# Reading a nanobody interface with a DUF4143 protein

The target is a DUF4143 domain-containing protein from Geothermobacter, possibly just one domain of it: MDFVIENAMGELIGVEVKAAATVQGRDLRGLKRLANVAGKQFRLGVILYDGTETLPLGDRLWAAPLSSLWGG

The starting binder is a nanobody (VHH): QVQLQESGGGSVQAGGSLKLSCAASGRTDNLLAMGWFRQAPGQDREFVATIYIGGRTYYADSVKGRFTISRDNAKNTGYLQMNSLKPEDTAVYYCAASDSLTKDPGKNYNYWGQGTQVTVSS

Computed backbone of the complex, before any changes:
Amino acid sequence: MDFVIENAMGELIGVEVKAAATVQGRDLRGLKRLANVAGKQFRLGVILYDGTETLPLGDRLWAAPLSSLWGG
Amino acid sequence: QVQLQESGGGSVQAGGSLKLSCAASGRTDNLLAMGWFRQAPGQDREFVATIYIGGRTYYADSVKGRFTISRDNAKNTGYLQMNSLKPEDTAVYYCAASDSLTKDPGKNYNYWGQGTQVTVSS
């Protein structure tokens, strides 16, 4: 897992970056581990990939295009 | 490390319905997609439908409006409800699963079941 972002309320957002058009289930292990450890403080997890669609992955996890970092 | 077992195939008259099931076992925690493919005698295997773990679905044009894919995450089981069946739907139907997502929902399936026969009589 590449980044953890915490807001003023102590809520955590996990970010994983993958420079590929393919997301693999194993790529989510770090985000899932953060969610398990952080419990209720876990807000959401995002894997950023080289694709075009934003896809829900369940359990507050999302796959989103790397272009999302630039407003889209 | 993932085993898929299809069930629910059989024979039905045109216009009828069948519901296929695909039970996944083993290391299912990395699976991101489950789908259905079919192969008629003398033809290439063709994509039918897929459901991603978050609920997004995709269908081949030939089955849109007639088939519905779903899954029960608690049971690691996917389903294909097939309505308004036609003789052209006669095929062996394969359950497939993937531990990866790509932009093409008909590709990159790592795990396959053995298939279940669906026969639609005119």

Residues are numbered sequentially along each chain, not by an antibody scheme. All structures and effects on binding here are computed, not measured.

## The site

The site joins two stretches of the target. In one, a loop containing Thr22, Val23 and Gln24 leads into a helix running from Gly25 through Lys32. In the other, the loop residues Glu53 and Thr54 lead into a strand from Leu55 to Gly58.

All three of the nanobody's binding loops take part. CDR1 faces the target's first loop and helix, CDR2 lies against Glu53 and the strand, and CDR3 makes backbone hydrogen bonds with the target's Val23 and Gly25. Each design is made from the best one so far, the incumbent, and compared with it. Every replacement is in the binder.

## CDR3 and CDR2 against the loop and strand

Computed against the starting design, p.Ser100Phe is negative for binding. The binder's Ser100, in CDR3, rests against the target's Gln24, whereas the phenylalanine design cannot be placed reliably on the target. Position 100 lies between the two residues that make the backbone hydrogen bonds, so a rigid ring may be hard to fit without disturbing them. Serine stays.

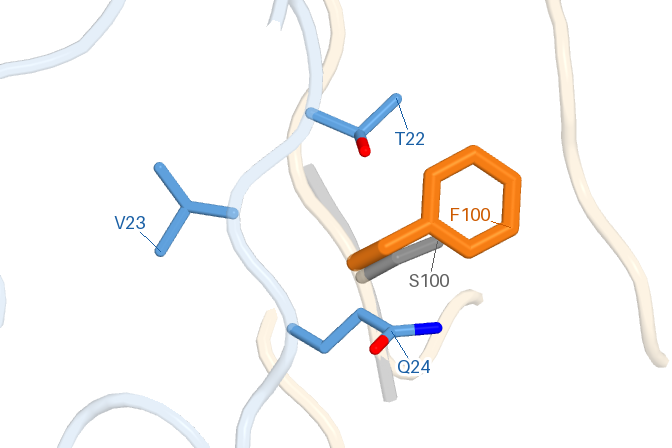
The p.Ser100Phe replacement near target Thr22, Val23 and Gln24, with the old side chain in gray, the new one in orange and target residues in blue. Dashes in these pictures mark polar contacts in a single prediction; the text goes by what most predictions agree on, which may be fewer bonds.

Honestly, the p.Ile53Val design looks like a wash in the prediction. Ile53 of CDR2 packs against the target's Leu57, and valine, one carbon shorter but also branched and nonpolar, keeps that contact. The salt bridge from binder Arg56 to target Glu53 disappears in this model without an evident net cost. The incumbent is unchanged.

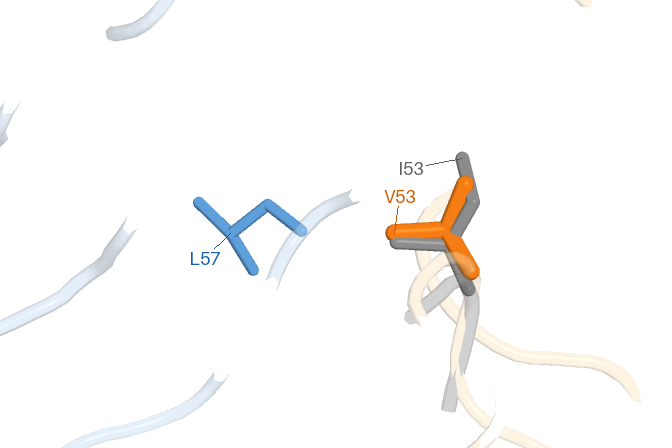
The p.Ile53Val replacement beside target Leu57.

Next comes p.Gly54Val, a predicted regression from the incumbent. Gly54 of CDR2 only grazes the target's Pro56, Leu57 and Gly58, and with valine there is no dependable model of the complex. Glycine has no side chain and adopts backbone angles that other residues find difficult, so either crowding or strain in the loop could be responsible. The replacement is dropped.

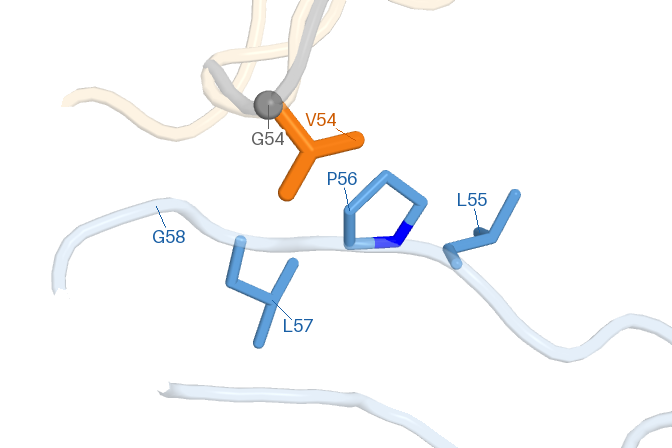
The p.Gly54Val design laid onto the earlier pose, near target Leu55, Pro56, Leu57 and Gly58.

With p.Asp99Glu, predicted binding comes out stronger than for the incumbent. Residue 99 of CDR3 forms the same backbone-to-backbone hydrogen bond with the target's Gly25 before and after. Glutamate keeps the negative charge and reaches farther, which might suit the nearby target Arg26, but no salt bridge appears and the contacts do not explain the gain. This design becomes the incumbent.

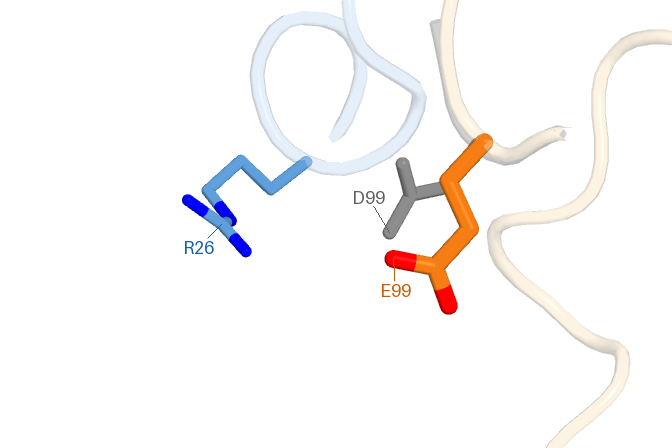
The p.Asp99Glu replacement near target Arg26.

With p.Ser100Trp, affinity for the target is expected to fall sharply. In the current incumbent, the binder's Ser100 just brushes the target's Thr22, Val23 and Gln24. Tryptophan, like phenylalanine, leaves the binding arrangement uncertain. The two results suggest that an aromatic ring fits poorly along this loop, and serine again stays.

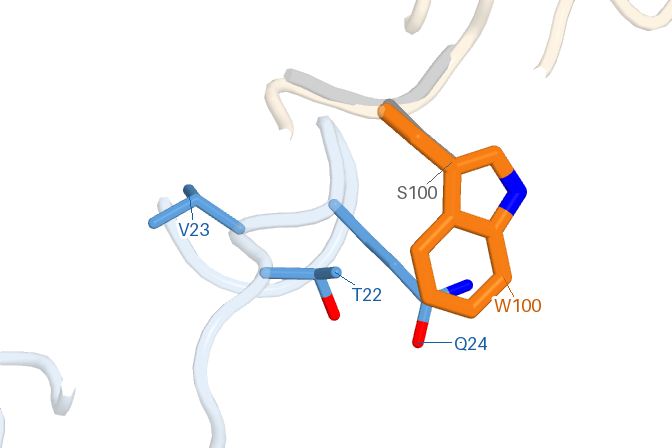
The p.Ser100Trp replacement near target Thr22, Val23 and Gln24.

Computed against the incumbent, p.Gly54Phe is strongly negative for binding. The light touch of the binder's glycine on target Pro56, Leu57 and Gly58 gives way to a complex that cannot be modelled with confidence. Both a branched and an aromatic side chain have now fared badly here. A sparse contact need not mean spare room, and CDR2 may depend on glycine to approach the strand closely. Gly54 is kept.

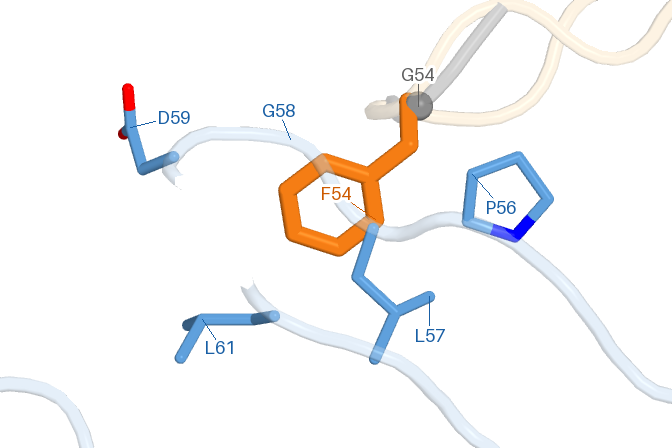
The p.Gly54Phe design laid onto the earlier pose, near target Pro56, Leu57, Gly58, Asp59 and Leu61.

## The helix and the surface around Val23 and Leu57

The p.Asn30Asp design looks like an improvement in the prediction. Asn30 of CDR1 sits against the target's Gly25, at the start of the helix. Aspartate preserves that contact and adds a salt bridge to the target's Arg29. The two side chains are nearly identical in shape, so the new negative charge is the likely source of the gain. The incumbent now carries Asp30 and Glu99.

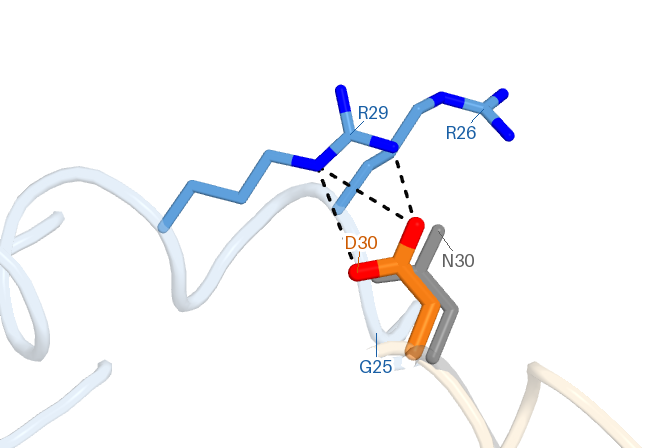
The p.Asn30Asp replacement near target Gly25, Arg26 and Arg29.

For p.Leu101Lys, the prediction is a large regression from the incumbent. Leu101 of CDR3 hydrogen-bonds through its backbone to the backbone of the target's Val23, while the lysine design has no trustworthy placement. Lysine could in principle make the same bond, which points to the side chain. A charged group is probably unwelcome near the target's nonpolar Val23, Leu55 and Leu57, even with its Glu53 in the vicinity. Leucine stays.

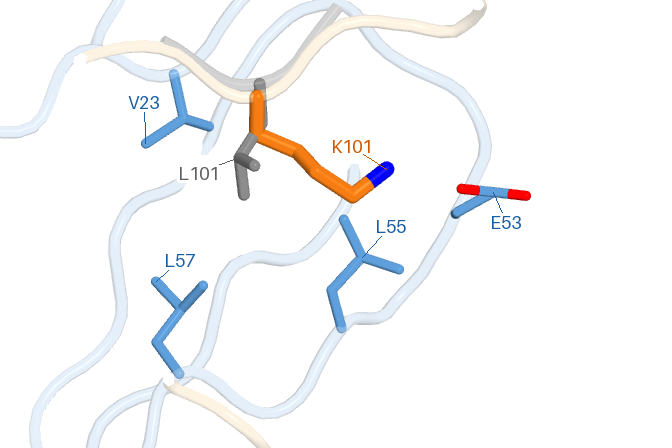
The p.Leu101Lys replacement near target Val23, Glu53, Leu55 and Leu57.

With p.Ile53Val, now on the incumbent carrying Asp30 and Glu99, predicted binding comes out about equal. Valine again takes over isoleucine's contact with the target's Leu57, this time with no loss elsewhere. Similar results in two backgrounds suggest that the extra carbon contributes little. Ile53 remains in the binder.

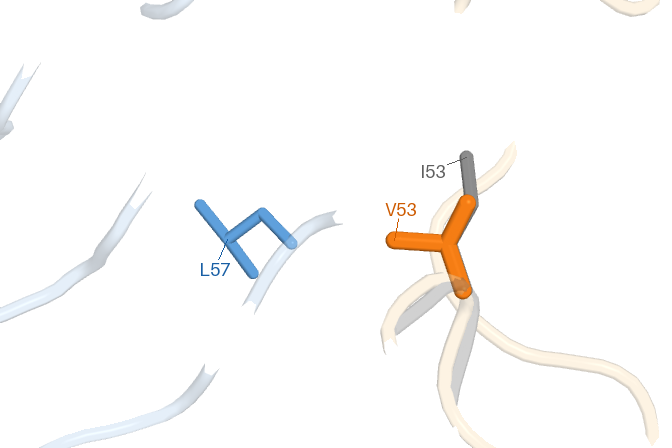
The p.Ile53Val replacement beside target Leu57, in the Asp30 and Glu99 background.

Under p.Leu32Trp, affinity is predicted to drop steeply. Leu32 of CDR1 nestles against the target's Val23, Gln24 and Gly25, where the loop turns into the helix. Tryptophan yields no convincing arrangement of the two proteins. It is also hydrophobic, but its broad double ring probably overfills a space that leucine already fits. The design is set aside.

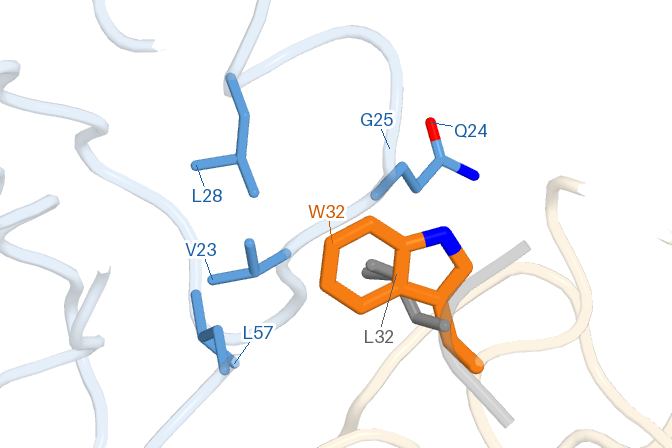
The p.Leu32Trp replacement near target Val23, Gln24, Gly25, Leu28 and Leu57.

## From Ala21 to the helix

Computed against the incumbent, p.Lys103Pro is positive for binding. Lys103 of CDR3 hardly reaches the target's Ala21, whereas proline packs against it. A compact nonpolar ring suits alanine's methyl group, and proline may also stiffen CDR3 in a useful shape. Removing the positive charge could contribute too, and this one replacement cannot separate those explanations. Pro103 joins Asp30 and Glu99 in the incumbent.

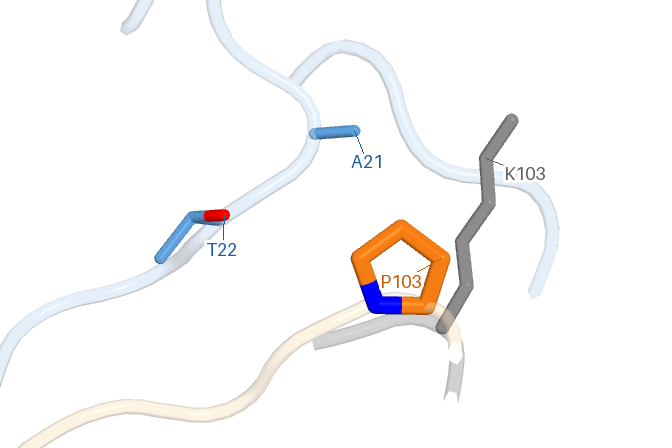
The p.Lys103Pro replacement near target Ala21 and Thr22.

The p.Asp30Ser design looks like a step backward in the prediction. The binder loses its salt bridge to the target's Arg29, and the shorter serine only skims Gly25. Both neutral residues seen at this position, asparagine and serine, fare worse than aspartate, which supports the inference that the charge matters. Asp30 is retained.

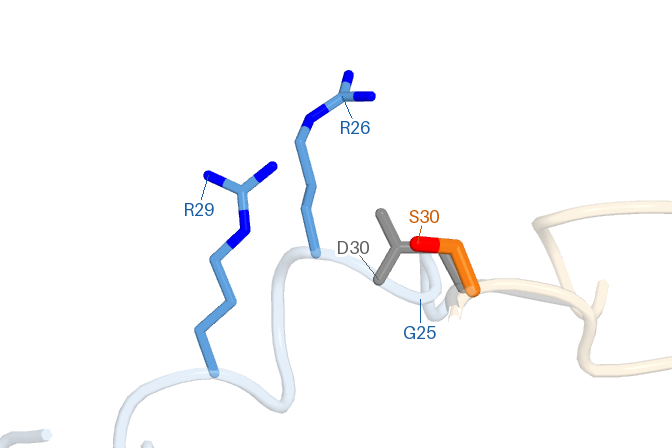
The p.Asp30Ser replacement near target Gly25, Arg26 and Arg29.

For p.Ser100Ile, the prediction is essentially no change from the incumbent. Where the binder's serine lightly touches the target's loop, isoleucine packs against Thr22 and Gln24, and binder Thr102 also settles against Thr22. Added contact therefore does not guarantee a predicted gain. The position evidently accepts some extra bulk, so the trouble with phenylalanine and tryptophan probably lies in their large, rigid rings. Ser100 stays.

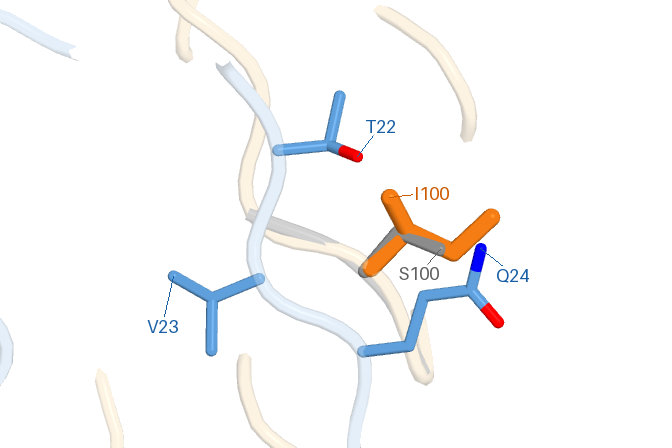
The p.Ser100Ile replacement near target Thr22, Val23 and Gln24.

With p.Leu32Ile, modelled binding comes out much weaker than for the incumbent. Leucine's snug fit against target Val23, Gln24 and Gly25 becomes a glancing contact with those residues and Leu28. Binder Asp30 gains a contact with target Arg26, but binder Asp29 loses its backbone hydrogen bond to target Lys32.

Isoleucine has the same atoms as leucine, branched closer to the backbone. Together with the tryptophan result, this suggests that the site selects for a particular shape, and that a poor fit can shift the rest of CDR1. Leucine is kept.

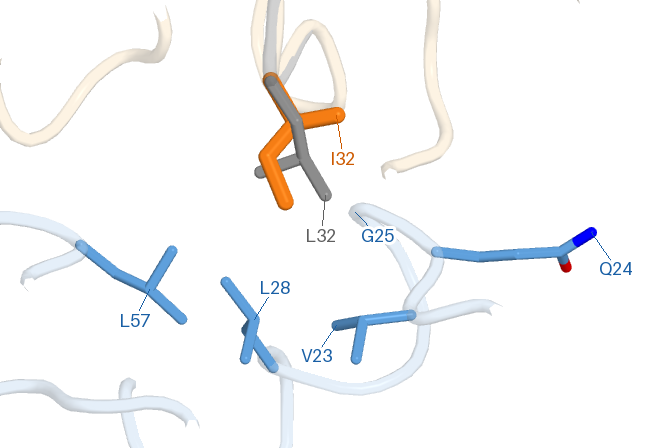
The p.Leu32Ile replacement near target Val23, Gln24, Gly25, Leu28 and Leu57.

## The strand around Leu55

With p.Tyr52Ile, affinity for the target is expected to decrease. Tyr52 of CDR2 lies against the target's Leu55. Isoleucine gives up that contact and makes only marginal ones with Pro56 and Leu57. Although nonpolar, it seems to lack the reach and flat face that let tyrosine cover the leucine. Tyr52 stays.

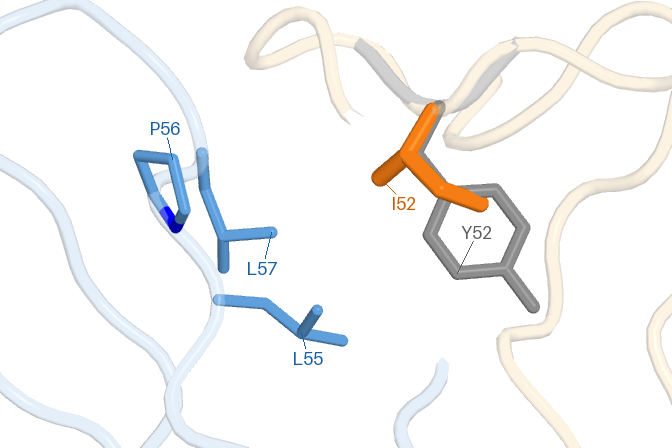
The p.Tyr52Ile replacement near target Leu55, Pro56 and Leu57.

Computed against the incumbent, p.Leu101His is strongly negative for binding. Histidine keeps the backbone hydrogen bond from CDR3 to the target's Val23 and adds packing against its Leu55. Binder Arg56 also gains a contact with target Pro56, and binder Ser100 a hydrogen bond to target Gln24. However, the binder's Tyr52 comes away from Leu55, and its Tyr58 loses a hydrogen bond to target Glu53.

The histidine ring may be displacing CDR2 contacts worth more than the new ones. As with lysine, a polar side chain appears to suit this largely nonpolar neighborhood poorly. The incumbent stands.

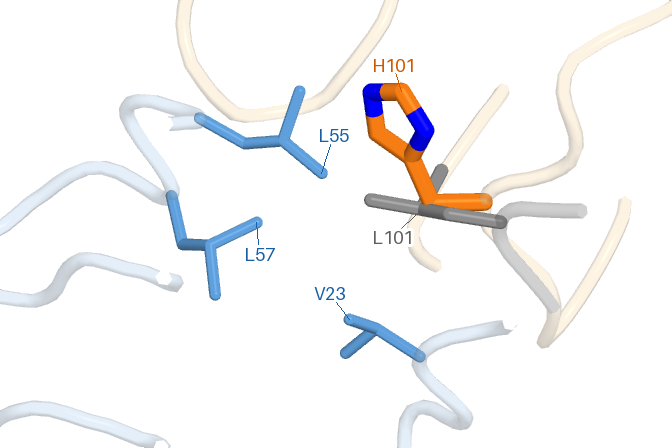
The p.Leu101His replacement near target Val23, Leu55 and Leu57.

## The interface as a whole

The best design overall is p.Asn30Asp/p.Asp99Glu/p.Lys103Pro: QVQLQESGGGSVQAGGSLKLSCAASGRTDDLLAMGWFRQAPGQDREFVATIYIGGRTYYADSVKGRFTISRDNAKNTGYLQMNSLKPEDTAVYYCAASESLTPDPGKNYNYWGQGTQVTVSS

It is predicted to bind far better than the starting nanobody, and its modelled interface is moderately confident.

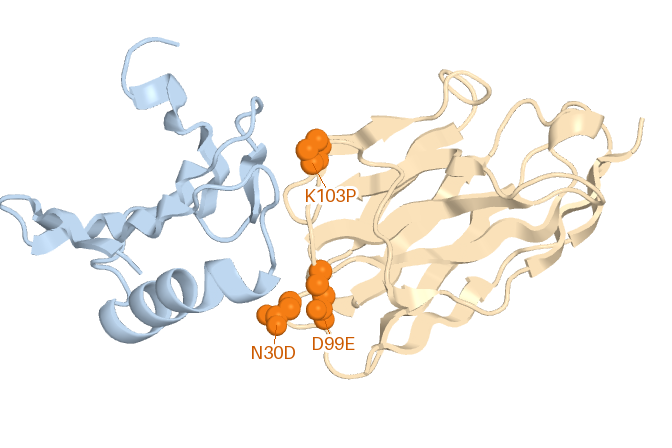
The final complex, with the target in pale blue, the binder in pale orange and the side chains that differ from the start as orange spheres.

At the target's helix and the turn into it, the predictions favor a negative charge at binder position 30 to pair with Arg29, and leucine at position 32 to fit against Val23, Gln24 and Gly25. Binder Asp29 adds a backbone hydrogen bond to target Lys32.

Along the target's first loop, they favor backbone pairing from binder positions 99 and 101, with glutamate preferred to aspartate at 99 and leucine kept at 101. Proline at 103 covers the target's Ala21, and either serine or isoleucine serves at 100.

On the strand, they favor the binder's Tyr52 against target Leu55, isoleucine or valine at 53 against target Leu57, and glycine at 54. The binder's Arg56 and Tyr58 hold the target's Glu53, with Arg56 also reaching Leu55 and the backbone of Thr54, though neither binder residue is tested by replacement.

The predictions argue against aromatic rings at binder position 100, added bulk at 54, lysine or histidine at 101, and giving up the charge at 30 or the ring at 52. At position 32, they disfavor both a larger side chain and one as similar as isoleucine.